# Editing a minibinder against a Streptomyces anti-sigma factor antagonist

The target is an anti-sigma factor antagonist from Streptomyces, possibly a single domain of the protein.

Target sequence: MTNTLHVTVQHPSARATVVTVTGDVDLHTASILRAHVLPVLEEAGPHLVLDLAQTDFFDSTGLSTLLGLLHAAQQAGGSLSLAGVPDRLMGMITLTGISQLLPVHATVADALADQTPDEPTGNACTGTETSP

Starting binder sequence: SEARRRLIKALRQGVAWDKAMVETHKQAQRNVAAATREAKRAGAPKSEVRYYIGLHRDLKSAEKGYRVELAEYKRRLREAL

The predicted pose of the binder on its target:
Amino acid sequence: MTNTLHVTVQHPSARATVVTVTGDVDLHTASILRAHVLPVLEEAGPHLVLDLAQTDFFDSTGLSTLLGLLHAAQQAGGSLSLAGVPDRLMGMITLTGISQLLPVHATVADALADQTPDEPTGNACTGTETSP
Amino acid sequence: SEARRRLIKALRQGVAWDKAMVETHKQAQRNVAAATREAKRAGAPKSEVRYYIGLHRDLKSAEKGYRVELAEYKRRLREAL
Repeated sequence: MTNTLHVTVQHPSARATVVTVTGDVDLHTASILRAHVLPVLEEAGPHLVLDLAQTDFFDSTGLSTLLGLLHAAQQAGGSLSLAGVPDRLMGMITLTGISQLLPVHATVADALADQTPDEPTGNACTGTETSP
Repeated sequence: SEARRRLIKALRQGVAWDKAMVETHKQAQRNVAAATREAKRAGAPKSEVRYYIGLHRDLKSAEKGYRVELAEYKRRLREAL
């Protein structure tokens, strides 16, 4: 039985995994979040986006849980990004300086664009961005 | 043995996990302390300053818990090695 937290997993592309979180992340629900996300990280070891647009509440336990998930992603050789971060969590992330460790994006689309690996060529994109 | 190797691997993961958690929570505490001082200087509402102070205390409590757990993982690892 789930409590007040619901998690869904989507694969918008072959190399991108988006985990959508609905509800509150606190002392009661943090283990449920970990239980859903850790297997995704272990199985794919990939770049993961947490879509938090449908969450309303985070406390310090929720923040600690996100830090632990970031660590797990780094151990798997991947990354963890956040999208749609609610104001309360954004305040905590900004206040603590965790945004340097835990990338935050306004939308899932922005997060997915950031994690897309570059082509093997070193100047396909940069060669056209010369400014006066 | 294989069972011992699996135990050692799990204990090393616990050590690595808790070391990272301690370090991250220490840095977060420093950043919150700095933000609290800035908010006071800027005349932020008392409720906002109180929230920052509470967050700092929660982060400190969490760090302490991870430090205790880390010490226990290190002890168990030494025994298993």

Every structure and outcome here comes from prediction, and no affinity has been measured.

## Candidate 1: D58L and Y66I

Two polar residues on binder helix 2 become aliphatic. The starting design cannot be placed reliably on the target, so neither has known contacts. With D58L and Y66I, predicted affinity decreases relative to the parent sequence. The placement stays uncertain, leaving no contacts to explain the loss, and both edits are dropped.

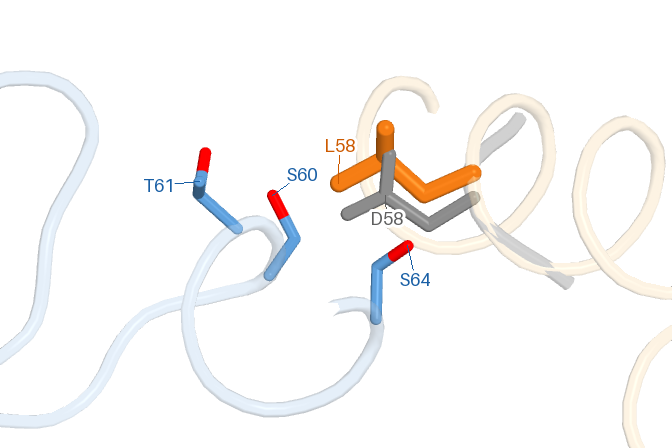
D58L near target S60, T61 and S64, with the old binder laid onto the new pose, the old side chain gray, the new one orange and target residues blue. Only one of the repeated predictions is pictured each time, with dashes for its possible hydrogen bonds; the discussion ignores those that don't recur across predictions.

## Candidate 2: W17S and L59H

Binder W17 on helix 1 shrinks to serine, and L59 on helix 2 becomes histidine. Neither has an established target partner. I'd call the pair a loser for predicted binding. No dependable pose emerges. Both edits remove hydrophobic bulk, but their effects cannot be separated.

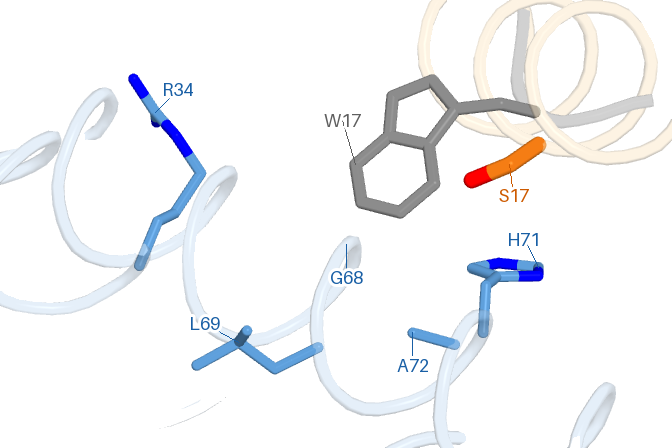
W17S with target R34, G68 and H71.

## Candidate 3: A16Q and A28Q

Two alanines on binder helix 1, both without assignable contacts, become longer, polar glutamines. Binding to the target drops, per model. The complex is still too uncertain to show why, or which glutamine is responsible.

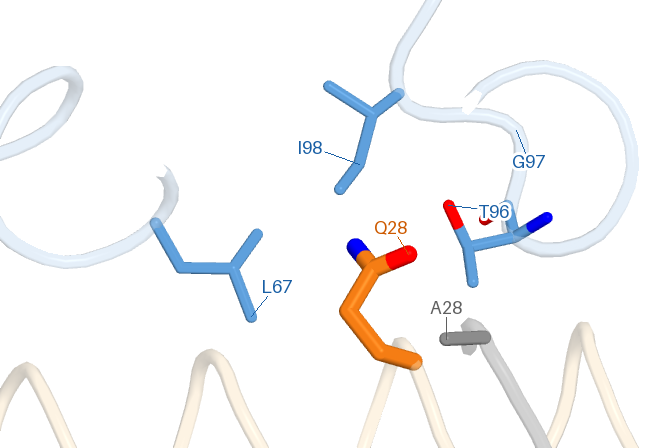
A28Q with target L67, T96 and I98.

## Candidate 4: A28L

Binder A28, its partners still unknown, now takes a leucine on its own. Following A28L, the modelled complex is about equally stable. Extra hydrophobic bulk here does not settle the binder onto a site, and the parent sequence stands.

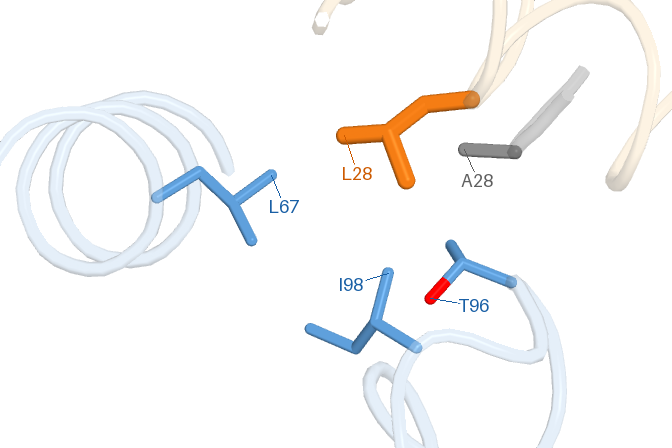
A28L with target L67, T96 and I98.

## Candidate 5: N31L and Y51F

The binder loses an amide at N31 on helix 1 and a hydroxyl at Y51 on helix 2, neither with known contacts. The variant's predicted affinity roughly matches that of the parent sequence. Its docking remains unresolved, and neither edit is kept.

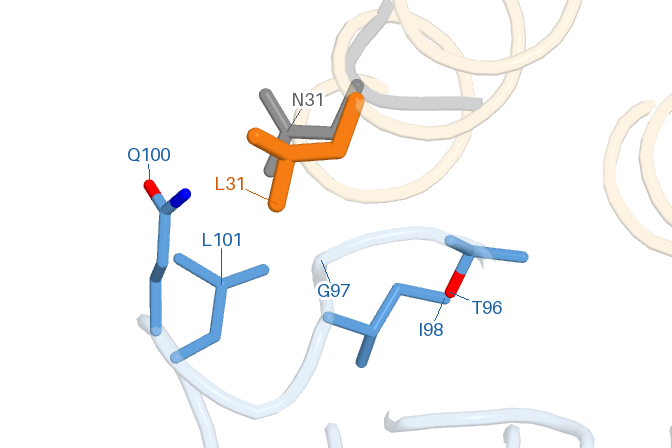
N31L near target T96, G97 and I98, with the old binder laid onto the new pose.

## Candidate 6: V32E

A negative charge replaces binder V32 on helix 1, which has no defined partner so far. I'd call V32E a loser for computed binding. There is no trustworthy pose to inspect, though a carboxylate could be costly if this position needs to lie against a nonpolar surface.

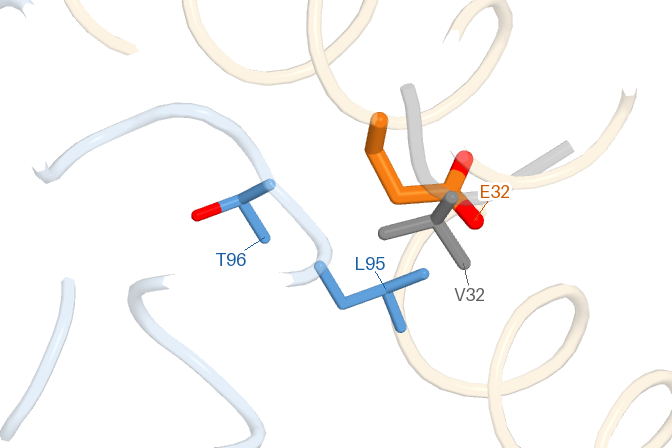
V32E with target L95 and T96.

## Candidate 7: A16L

Binder A16 on helix 1, again without known contacts, grows to leucine. Modelled binding holds about steady. The binder still finds no clear placement, so the parent sequence remains the starting design.

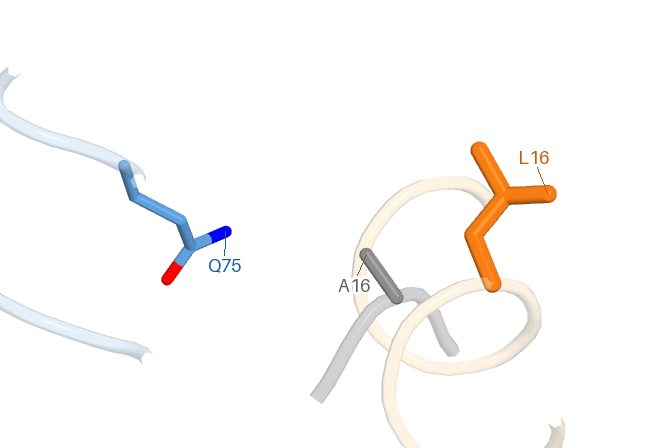
A16L with target Q75.

## Candidate 8: A20F

An aromatic ring replaces the methyl group of binder A20 on helix 1, whose contacts are likewise undefined. Following A20F, the predicted complex is far more stable. The binder now has a credible pose, with F20 resting against L67, L70 and H71 on a target helix. The ring probably anchors it by covering two leucines and a histidine, more surface than alanine can reach. This candidate becomes the parent sequence.

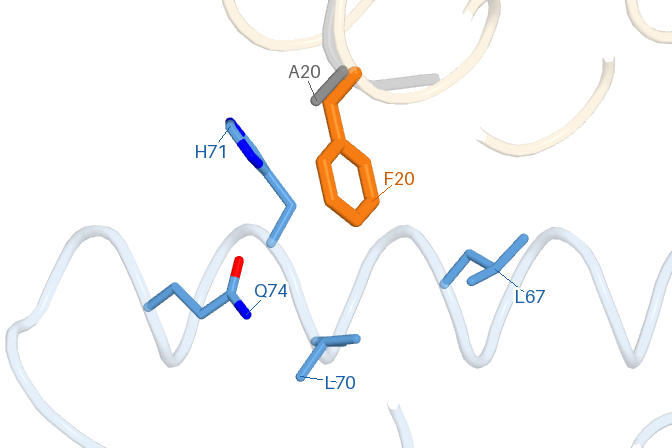
A20F with target L67, L70, H71 and Q74.

## Candidate 9: R41E

This edit reverses the charge of binder R41 on helix 1, which makes no lasting contact with the target. Predicted affinity is about level with the parent sequence. E41 also stays clear of the target, which likely explains why its charge matters so little. The edit is not kept.

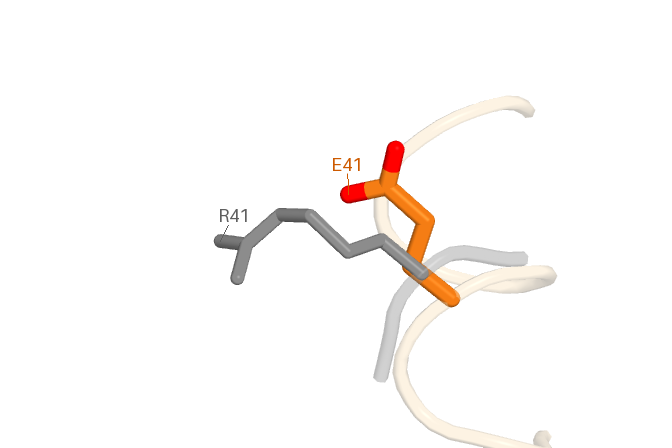
R41E, with no target residue close enough to draw.

## Candidate 10: T24V and A35H

On binder helix 1, T24 lies against target L67 and becomes valine, while A35 grazes target L95 and becomes histidine. I'd call this pair a loser for predicted binding. V24 touches target L67 and L101, and H35 leans on target L95 and hydrogen bonds to its backbone. These added contacts do not explain the decline, and both edits are discarded.

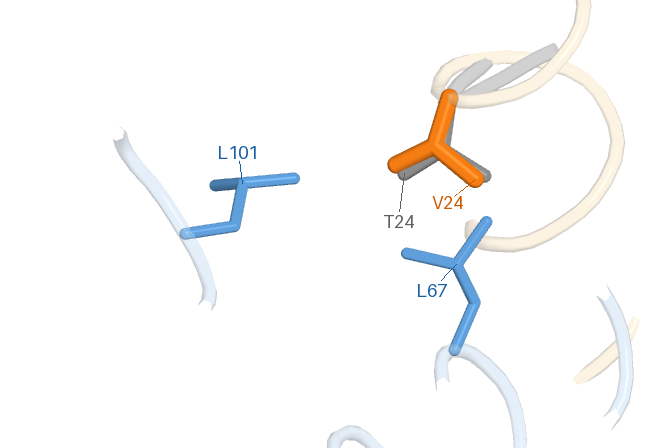
T24V with target L67 and L101.

## Candidate 11: H25Y and L59T

Binder H25 on helix 1, which sits against target S64 and hydrogen bonds to it, becomes tyrosine. Binder L59, in light contact with target L63 and T96, becomes threonine. Binding drops sharply, per model.

Y25 keeps the hydrogen bond but loses the close packing, and T59 only brushes target T96. Binder F20 loses target L67 and H71, and binder M21 loses target G68. New contacts form from binder W17, T24 and Y51 to target L67, I98 and L95, respectively. They apparently fail to make up for the disturbed anchor, which either edit could have caused.

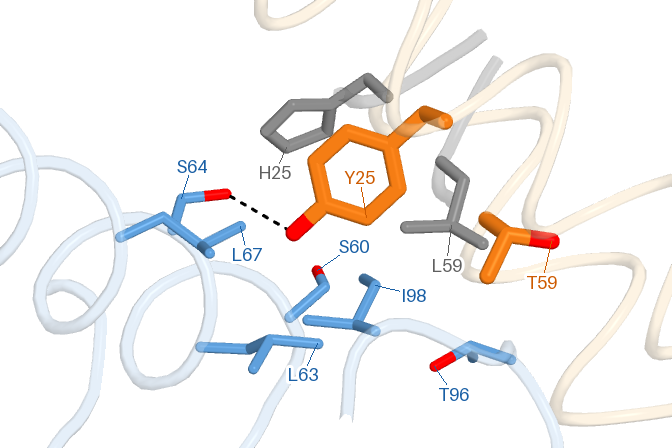
H25Y and L59T with target L63, S64, L67 and T96.

## Candidate 12: L59N

Binder L59, at the edge of target L63 and T96, changes alone to a polar asparagine. Following L59N, the computed complex is far less stable. The pose shifts, and N59 only skims target S60. Binder W17 trades target H71 for T65 and L69, binder F20 picks up target G68, and binder M21 loses target L67 and G68.

The leucine's slight contacts hardly account for so large a loss. It may instead support the hydrophobic packing that holds the binder's helices in place, which would also fit the declines in the candidates carrying L59H and L59T.

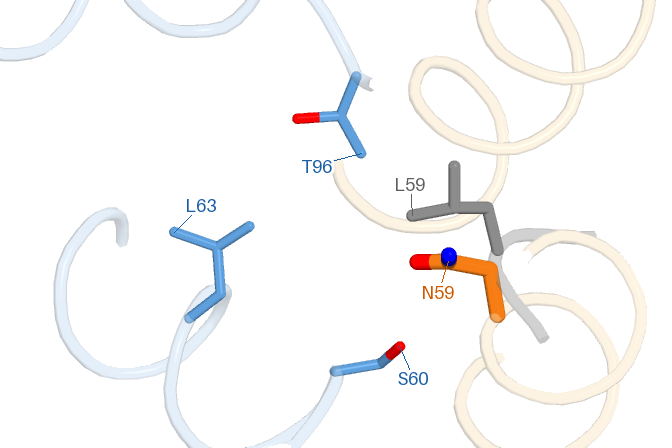
L59N with target S60, L63 and T96.

## Candidate 13: D58E

Binder D58, which only just reaches target S60, gains a methylene and keeps its charge. Predicted affinity stays near that of the parent sequence. E58 lies against target S60 and hydrogen bonds to it. The bond may merely replace bonds to water and so bring little net gain. D58 is retained.

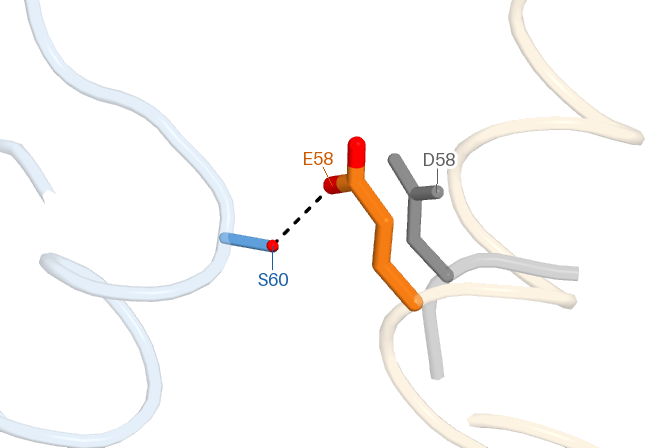
D58E with target S60.

## Candidate 14: A28I and Y66N

Binder A28, nestled against target T96, becomes isoleucine. Binder Y66, lightly touching target S64, becomes asparagine. I'd call the pair a heavy loser for predicted binding. The binder can no longer be placed reliably. A branched side chain might crowd target T96, or losing the tyrosine ring might remove support, and this candidate cannot distinguish the two.

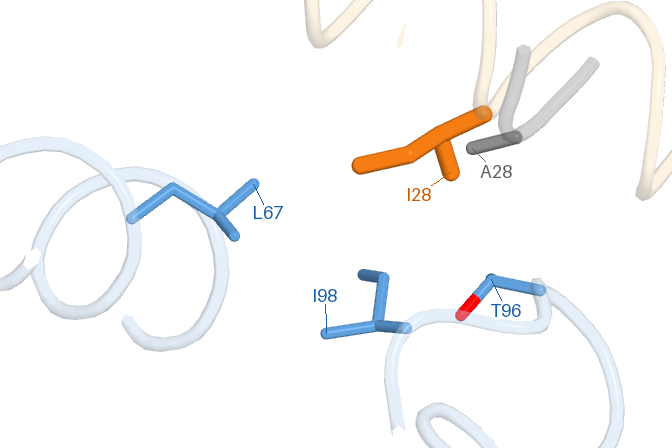
A28I with target L67, T96 and I98.

## Candidate 15: F20A and Y52R

Binder F20, covering target L67, L70 and H71, returns to alanine. Binder Y52 on helix 2, against target L95, becomes arginine. Modelled binding drops. A20 reaches only target H71, binder W17 loses its contact with that histidine, and R52 still meets target L95. Uncovering the leucines is a plausible cause, given A20F's effect alone, although Y52R may contribute.

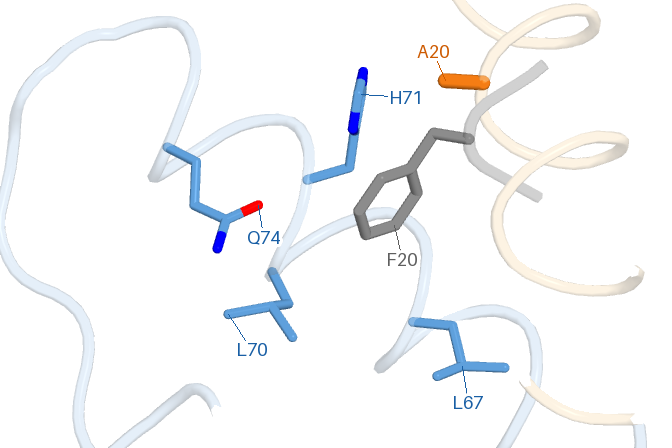
F20A with target L67, L70, H71 and Q74.

## Candidate 16: F20R and A28H

Arginine replaces binder F20 over target L67, L70 and H71, and histidine replaces binder A28 beside target T96. Following these edits, the predicted complex is far less stable, and its pose becomes uncertain. A charged group is probably a poor partner for the leucines, and histidine may be too bulky at position 28, but neither effect is isolated.

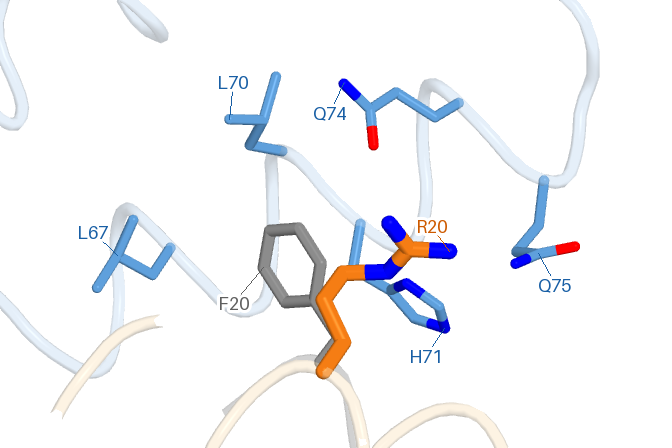
F20R near target L67, L70 and H71, with the variant laid onto the earlier design's pose.

## Candidate 17: W17E and L55F

Binder W17, lying against target G68 and H71, becomes glutamate. Binder L55 on helix 2, in marginal contact with target L95 and T96, becomes phenylalanine. Predicted affinity increases relative to the parent sequence.

E17 forms a salt bridge with target R34 and still touches H71. F55 spreads across target S60, L63, M92, L95 and T96. The charge pair and the fuller cover of a largely hydrophobic patch could each help, and the credit cannot be divided. Both edits are carried forward.

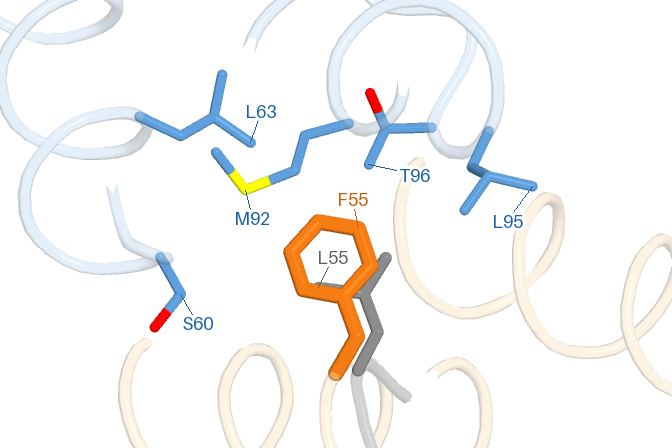
L55F with target S60, L63, M92, L95 and T96.

## The resulting design

Candidate 17 is the best overall. It carries W17E, A20F and L55F, and is predicted to bind far better than the starting design, with a well-defined interface.

Final binder sequence: SEARRRLIKALRQGVAEDKFMVETHKQAQRNVAAATREAKRAGAPKSEVRYYIGFHRDLKSAEKGYRVELAEYKRRLREAL

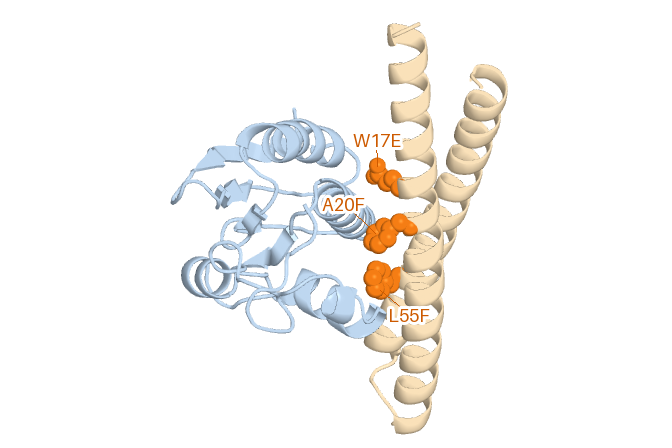
The whole final complex, with the target pale blue, the binder pale orange and the side chains that differ from the start as orange spheres.

## What the target wants from a binder

The predictions favor aromatic side chains over two hydrophobic patches. Binder F20, against target L67 and H71, has the strongest support, since it brings a large predicted gain on its own. Binder F55 covers the patch around target L63, M92 and L95. It is favored together with E17, an acidic partner for target R34.

Around these rings, binder M21 meets target S64, L67 and G68, while binder A28, V32 and Y52 line target L95 and T96. Binder H25 hydrogen bonds to target S64, which binder Y66 also touches, and binder N31 bonds to the backbone of target T96. These positions suggest nonpolar surfaces against the target's hydrophobic residues, with polar groups where they have a partner.

The predictions favor keeping leucine at binder position 59 and avoiding a negative charge at 32. Less firmly, because the edits come in pairs, they disfavor a small or charged residue at 20. Alanine is the cautious choice at 28, where leucine is neutral before a pose is established and the other replacements appear only in losing pairs. An extra hydrogen bond, as at binder position 58, need not improve predicted binding.